# A minibinder along the sheet edge of a Chloroflexus glutaredoxin domain

Our target is a glutaredoxin domain-containing protein from Chloroflexus, or one domain of it: MAWQLTLYSAADCDDTAQTRALLHERQIVFHEHSIDHDPVAEQFVVFINGGYRSTPTLVFAAGRFKLVVTEPTEAELETALQIAAGLPPAH

We start from this 76-residue minibinder: QEAKLKKLNYILIDLTKKTVYVFYPKGLPLSAVKGFSKKQIEKILGEDLAKKFKVKYIPLESEAEEEFARKFFSFQ

In silico complex, binder last:
């Protein structure tokens, strides 16, 4: 697997539960990262989401590349996974 | 030169907003950054999808900004 997946979340975010379920169904390994205690992560999420702390925000990281999708539908997650498979290896 | 561009540029592809952010040290020639990033974006998204994306080139103007970008793009 050429990428690592982080799910950025905030405390008590019910919208994240659907995304977790979709990832678990597909047996996709991910790290969940709360933005509530990470100012750098919070700045990133707010920046990419137009000033809002929108969660879940998914980041596929492969070295110098990040692929981001925010509050995805099932179809959007499928598209993100297809594109992520084409990311170059981190090394 | 291309290996250096790979080590100095950071590319973030936002699928939701259909925007690519290319972060680069200000000292790099912008034309080289644009050429390299266009090839990488098309390789990842495909030519047809890449046409639908806006690309923003964001110079990193200080060591503090470079360190901040490095933290964003590091996985721990």

At the center of the site, binder residues 11 to 15 form backbone hydrogen bonds with the target's Arg64, Lys66 and Val68. On one side lies a target helix carrying Phe44, Phe47 and Ile48. On the other lie the target's Phe65, Leu67, Ala80 and Ile83.

Every structure here is computed, and every outcome comes from a prediction rather than a measured affinity. Each variant changes only the binder, and is built from and compared with the best design so far.

## The paired strand and its flanks

We begin with tryptophan in place of Tyr10 and asparagine in place of Ile13. Predicted binding is greatly reduced. Position 10 still rests against target Arg64, and position 13 keeps its strand pairing and its contact with target Leu67, though binder Lys17 loses its hold on target Ile48 and Asn49. A polar amide beside leucine is a plausible cost, but we cannot separate the two changes.

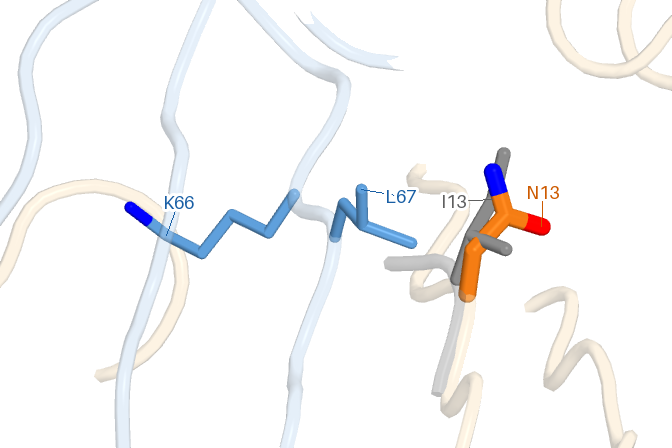
Asparagine (new, orange) in place of Ile13 (old, gray), with target Lys66 and Leu67 (blue). Here and below, any dashes link polar atoms that lie close in one sampled model; the text counts only contacts that most of the models share.

Next come asparagine in place of Asp14 and isoleucine in place of Tyr21. Predicted affinity increases. Where aspartate merely lay against target Ile48, asparagine hydrogen-bonds to its backbone, perhaps because an amide can donate to a carbonyl. Ile21 gives up most of the tyrosine's contact with target Phe47 and Ile48, while the binder's tail gains contacts with target Phe44 and Gln4. We carry both changes forward.

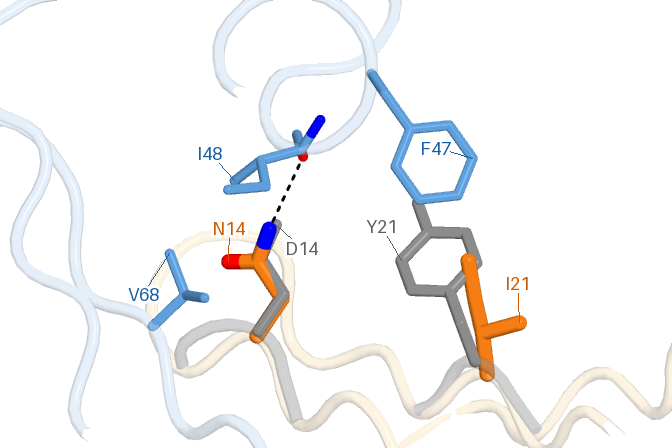
Asparagine in place of Asp14 and isoleucine in place of Tyr21, with target Phe47, Ile48 and Val68.

With glutamate in place of Ala3 and proline in place of Phe75, predicted binding is reduced. Position 3 has no lasting target contact either way. Phe75, however, nestles among target Tyr8, His33, Val40, Ala41 and Phe44, whereas proline only grazes target Gln4, and binder Gln76 loses its hydrogen bonds. Emptying that pocket is the likelier cause.

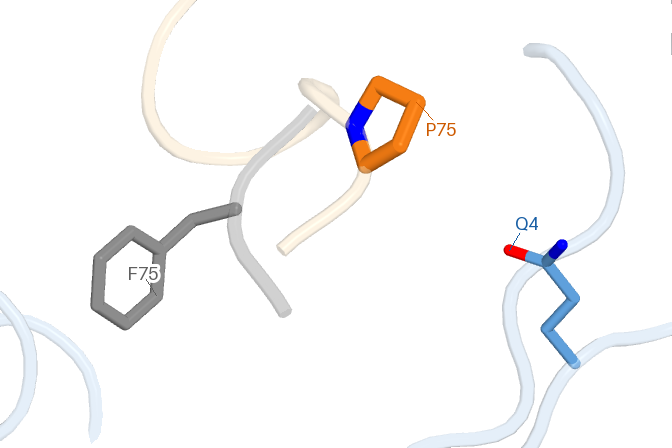
Proline in place of Phe75 near target Gln4, with the old binder laid onto the new pose.

Now take asparagine in place of Leu8, tyrosine in place of Phe23 and alanine in place of Ser37. Predicted binding is essentially unchanged. Position 8 still brushes target Arg64, and position 37 stays off the interface. Looser contact between position 23 and target Phe47 may be offset by new contacts elsewhere with target Val68 and Lys66. We keep none of these changes.

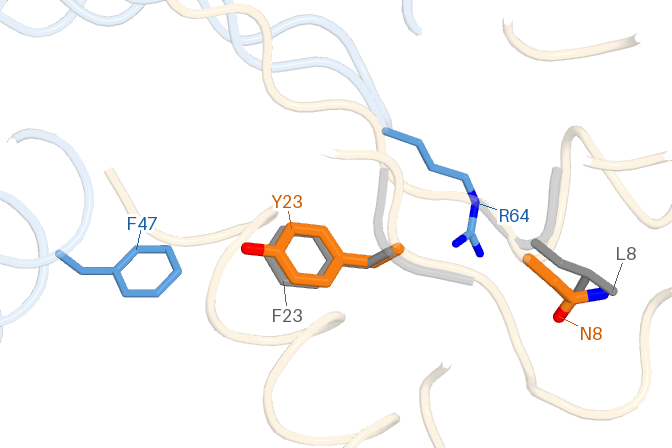
Tyrosine in place of Phe23 and asparagine in place of Leu8, with target Phe47 and Arg64.

Histidine in place of Ile13, with methionine in place of Phe73, is expected to reduce affinity sharply. Methionine preserves the ring's contacts, but histidine abandons target Leu67 and the pairing with target Lys66 and Val68, meeting target Ile48 instead. Binder Tyr10 takes over Ile11's pairing with target Arg64, suggesting that the strand has slipped out of register.

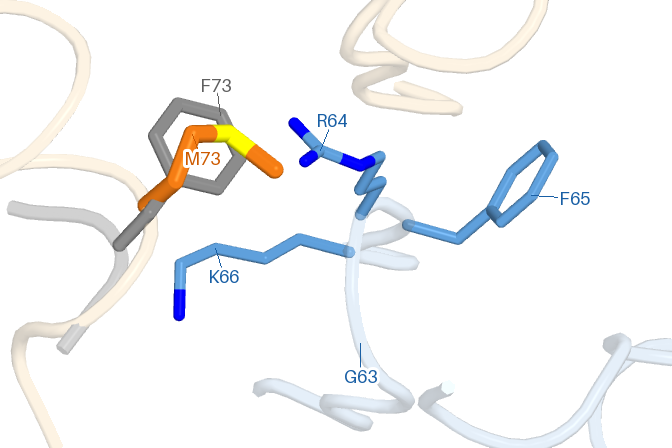
Methionine in place of Phe73, with target Gly63, Arg64, Phe65 and Lys66.

What about alanine in place of Ile13 and valine in place of Phe75? Predicted affinity decreases. The strand pairing survives, but binder positions 13 and 15 both lose target Leu67. Valine keeps a backbone hydrogen bond to target Lys66 while losing the pocket contacts. Both new side chains are hydrophobic, yet they seem too small for these sites.

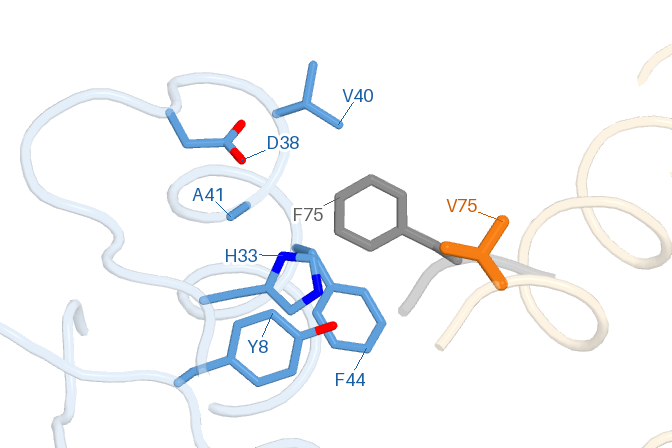
Valine in place of Phe75, with target Tyr8, His33, Asp38, Val40, Ala41 and Phe44.

## Around the target's Arg64 and Phe47

With glycine in place of Lys7 and valine in place of Phe23, predicted binding is reduced. Lysine only skims target Arg64, and glycine gains a backbone hydrogen bond to it. But valine loses the ring's contact with target Phe47, and binder Phe73 leaves target Arg64 and Phe65. Lost aromatic packing may be responsible, as may glycine's flexibility within a helix.

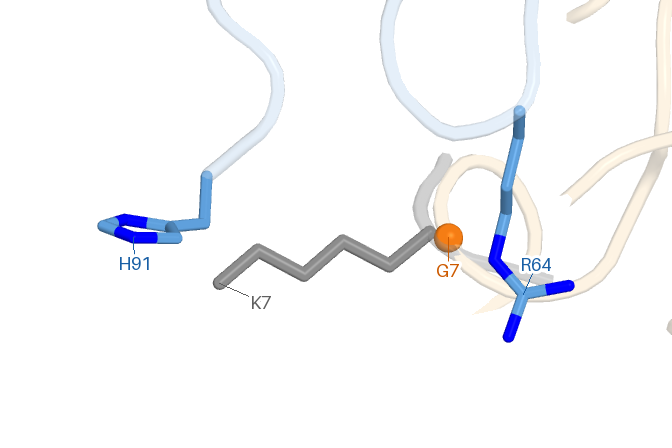
Glycine in place of Lys7, with target Arg64 and His91.

The next variant has isoleucine in place of Leu15 and tyrosine in place of both Phe23 and Phe73. Predicted affinity decreases. Positions 15 and 23 retain their partners, but Tyr73 holds only target Lys66, losing target Arg64 and Phe65, and binder Gln76 loses hydrogen bonds. The added hydroxyl may fit poorly at 73, although no change is tested alone.

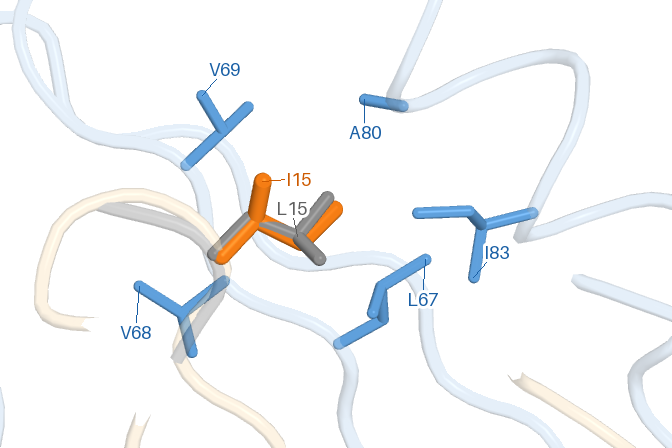
Isoleucine in place of Leu15, with target Leu67, Val68, Val69, Ala80 and Ile83.

Arginine in place of Lys7 and aspartate in place of Asn14 leave predicted binding about the same. Position 14 loses its hydrogen bond to the backbone of target Ile48, but binder Lys17 supplies one, and Arg7's backbone bonds to target Arg64. So the amide at 14 appears dispensable when other residues compensate. The best design so far keeps Lys7 and Asn14.

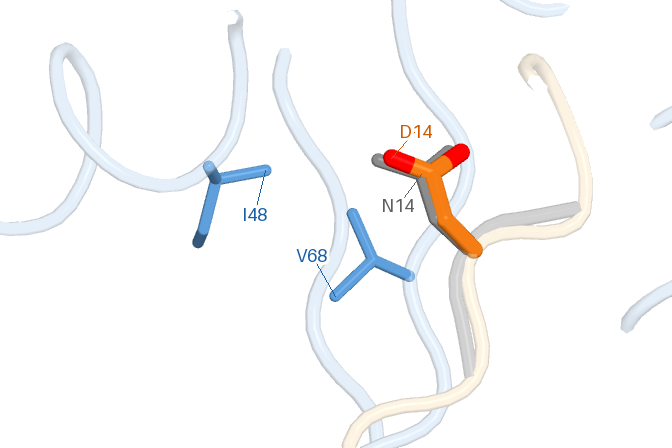
Aspartate in place of Asn14, with target Ile48 and Val68.

Now consider aspartate in place of Ile11 and isoleucine in place of Phe72. This pair is expected to reduce affinity. Aspartate maintains the strand pairing but sets a charge against target Phe65, where shedding water is probably costly. Phe72 reaches target Phe44, Phe47, Ile48 and Lys66, while isoleucine retains only the first. Either change could account for the result.

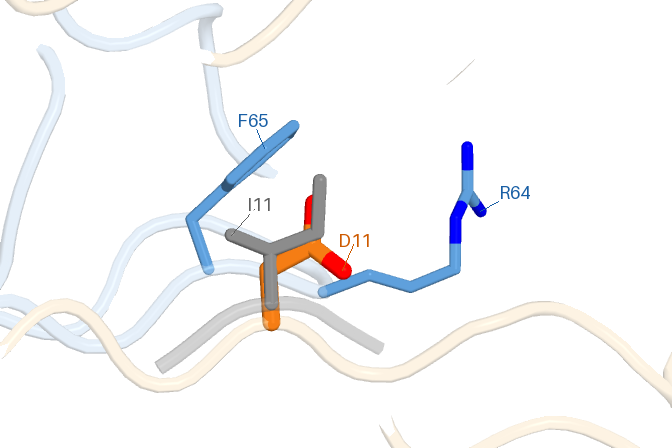
Aspartate in place of Ile11, with target Arg64 and Phe65.

With glutamate in place of Lys7, arginine in place of Lys17 and alanine in place of Ser74, predicted binding is improved. Lys17 only grazes the target, whereas arginine lies along target Asn49 and Gly50 and hydrogen-bonds to the former's backbone, a role suited to its broad guanidinium group. The backbones of Glu7 and Leu8 now bond to target Arg64. Position 74 still makes no lasting contact, though alanine may steady its helix. All three changes go forward, with the credit undivided.

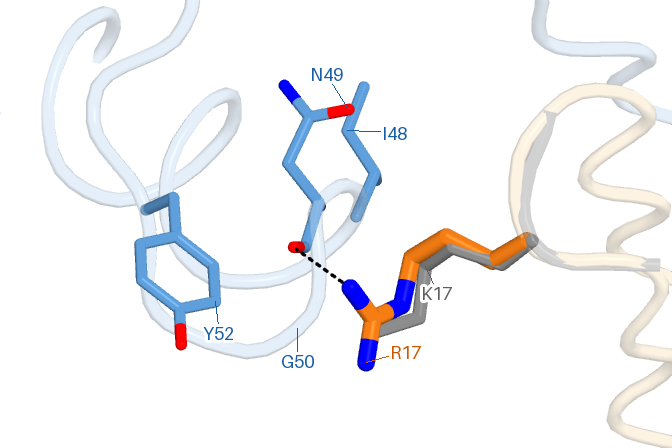
Arginine in place of Lys17, with target Ile48, Asn49, Gly50 and Tyr52.

## The aromatic contacts

Next we have asparagine in place of Tyr10 and leucine in place of both Phe72 and Phe75. Predicted affinity decreases steeply. Asparagine loses the tyrosine's hydrogen bond and close contact with target Arg64. Leu72 keeps target Phe44 and Phe47, but Leu75 misses target Tyr8 and His33 and loses the bond to target Lys66. Again, a smaller side chain appears to underfill that pocket.

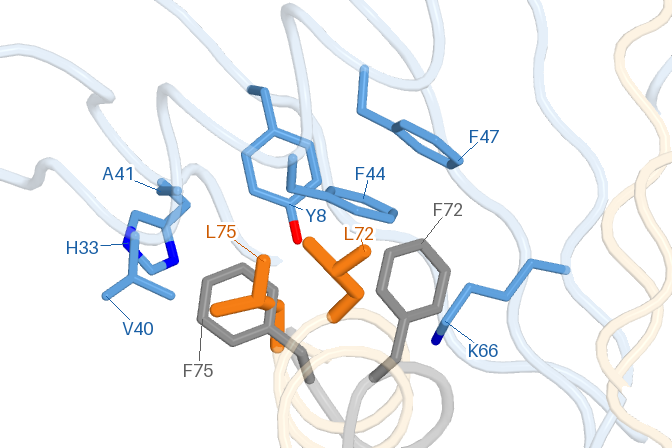
Leucine in place of Phe75 and Phe72, with target Tyr8, His33, Val40, Ala41, Phe44, Phe47 and Lys66.

Take phenylalanine in place of both Tyr10 and Leu12, and leucine in place of Phe23. Predicted binding is greatly reduced. Without its hydroxyl, position 10 loses the hydrogen bond to target Arg64, while position 23 still meets target Phe47. Phe12 adds target Phe44 and Phe47 to the leucine's partners. It may crowd the interface, but the contacts alone do not explain so large a drop.

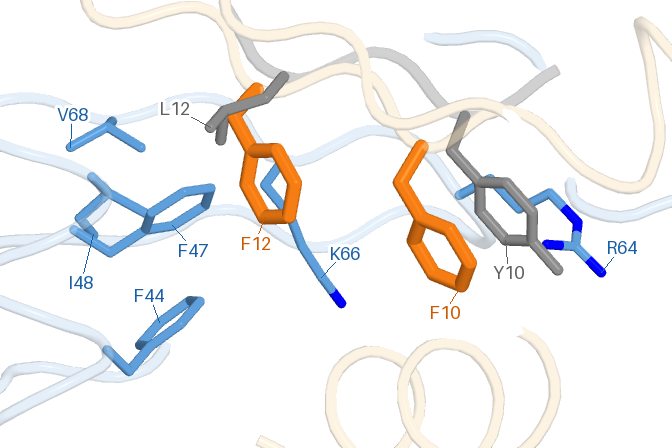
Phenylalanine in place of Leu12 and Tyr10, with target Phe44, Phe47, Ile48, Arg64, Lys66 and Val68.

Glycine in place of Lys6, arginine in place of Leu49 and tryptophan in place of Phe72 are together expected to reduce affinity. Locally, little looks amiss: glycine now brushes target Arg64, arginine contacts target Ile83 more fully, and tryptophan keeps target Phe44 and Phe47. The cost may lie elsewhere, since binder Leu8, Leu12 and Arg17 lose contacts with target Arg64, Lys66 and Gly50, respectively.

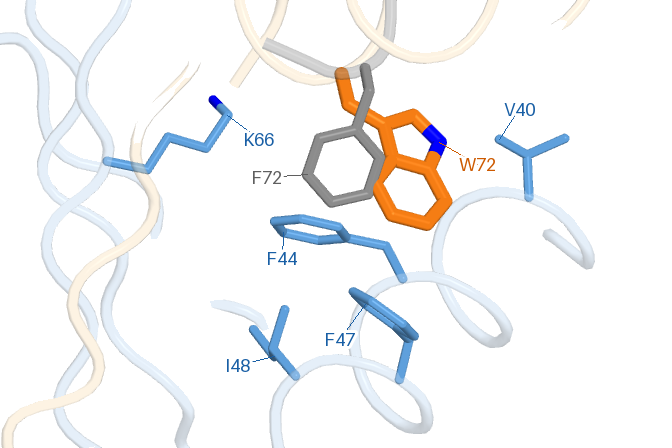
Tryptophan in place of Phe72, with target Val40, Phe44, Phe47, Ile48 and Lys66.

## The binder's helices and the face around target Leu67

With asparagine in place of Leu8 and tyrosine in place of Phe36, predicted affinity decreases. Position 8 loses its backbone hydrogen bond to target Arg64. Asparagine appeared here earlier in a neutral variant, when there was no such bond to lose. Neither ring at 36 has lasting target contact, so any effect there is probably through the binder's fold.

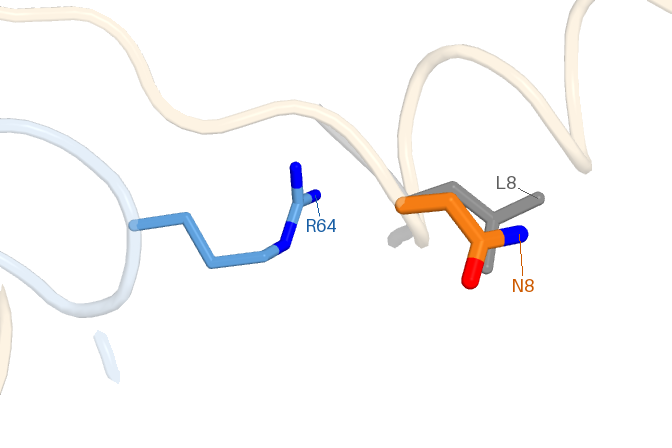
Asparagine in place of Leu8, with target Arg64.

What about aspartate in place of Ile13, tryptophan in place of Leu15 and methionine in place of Phe75? Predicted binding is severely reduced. The model cannot place this binder reliably, so we have no new contacts to read. We can only suspect a charge beside target Leu67, excess bulk near target Ala80 and Ile83, or the missing ring at binder position 75.

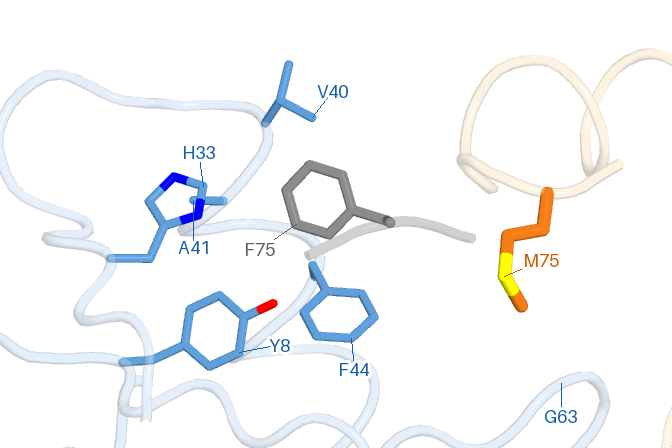
Methionine in place of Phe75, laid onto the earlier design's pose, with target Tyr8, His33, Val40, Ala41, Phe44 and Gly63.

Now take leucine in place of both Ile11 and Ile44, and isoleucine in place of Phe73. Predicted affinity decreases. Position 11 keeps its contacts, while position 44 shifts from target Phe65 toward target Ile83 and Gly86. Where Phe73 spans target Arg64 through Lys66, isoleucine scarcely reaches the lysine, and binder Phe75 loses target His33. Shape seems to matter even among hydrophobic side chains.

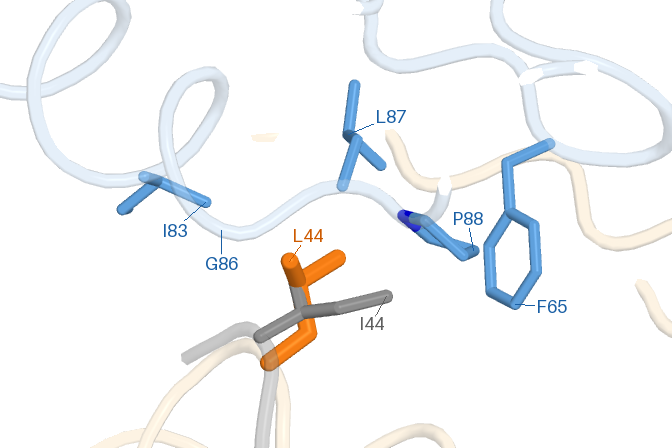
Leucine in place of Ile44, with target Phe65, Ile83, Gly86, Leu87 and Pro88.

## The whole interface

The best design overall carries Glu7, Asn14, Arg17, Ile21 and Ala74. Its interface is modelled with confidence, and its predicted binding is greatly improved over the start.

Here is its sequence: QEAKLKELNYILINLTRKTVIVFYPKGLPLSAVKGFSKKQIEKILGEDLAKKFKVKYIPLESEAEEEFARKFFAFQ

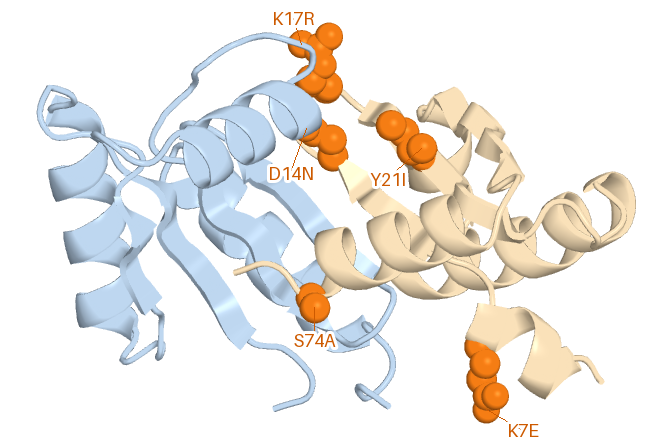
The final complex, with the target pale blue, the binder pale orange and side chains that differ from the start as orange spheres.

So what does this target want? Because the changes come in groups, our answers are inferences. The predictions favor a binder strand paired in register with target Arg64, Lys66 and Val68, with aliphatic Ile11, Ile13 and Leu15 covering target Phe65, Leu67, Ala80 and Ile83, and Leu12 facing target Ile48. Binder Ile44 and Leu45 extend that hydrophobic cover.

Around the strand, they favor rings: Phe75 in the pocket by target Tyr8 and His33, Phe72 and Phe23 against the target helix, Phe73 across target Arg64 through Lys66, and Tyr10 hydrogen-bonded to target Arg64. Near target Ile48 and Asn49, they favor donors to the backbone, such as Arg17 and the less essential Asn14.

They disfavor polar or charged side chains at binder positions 11 and 13, a small one at 13, and loss of the ring at 75. Extra bulk at 12 or 72 and glycine in the first helix also accompany weaker predicted binding, even where new contacts appear.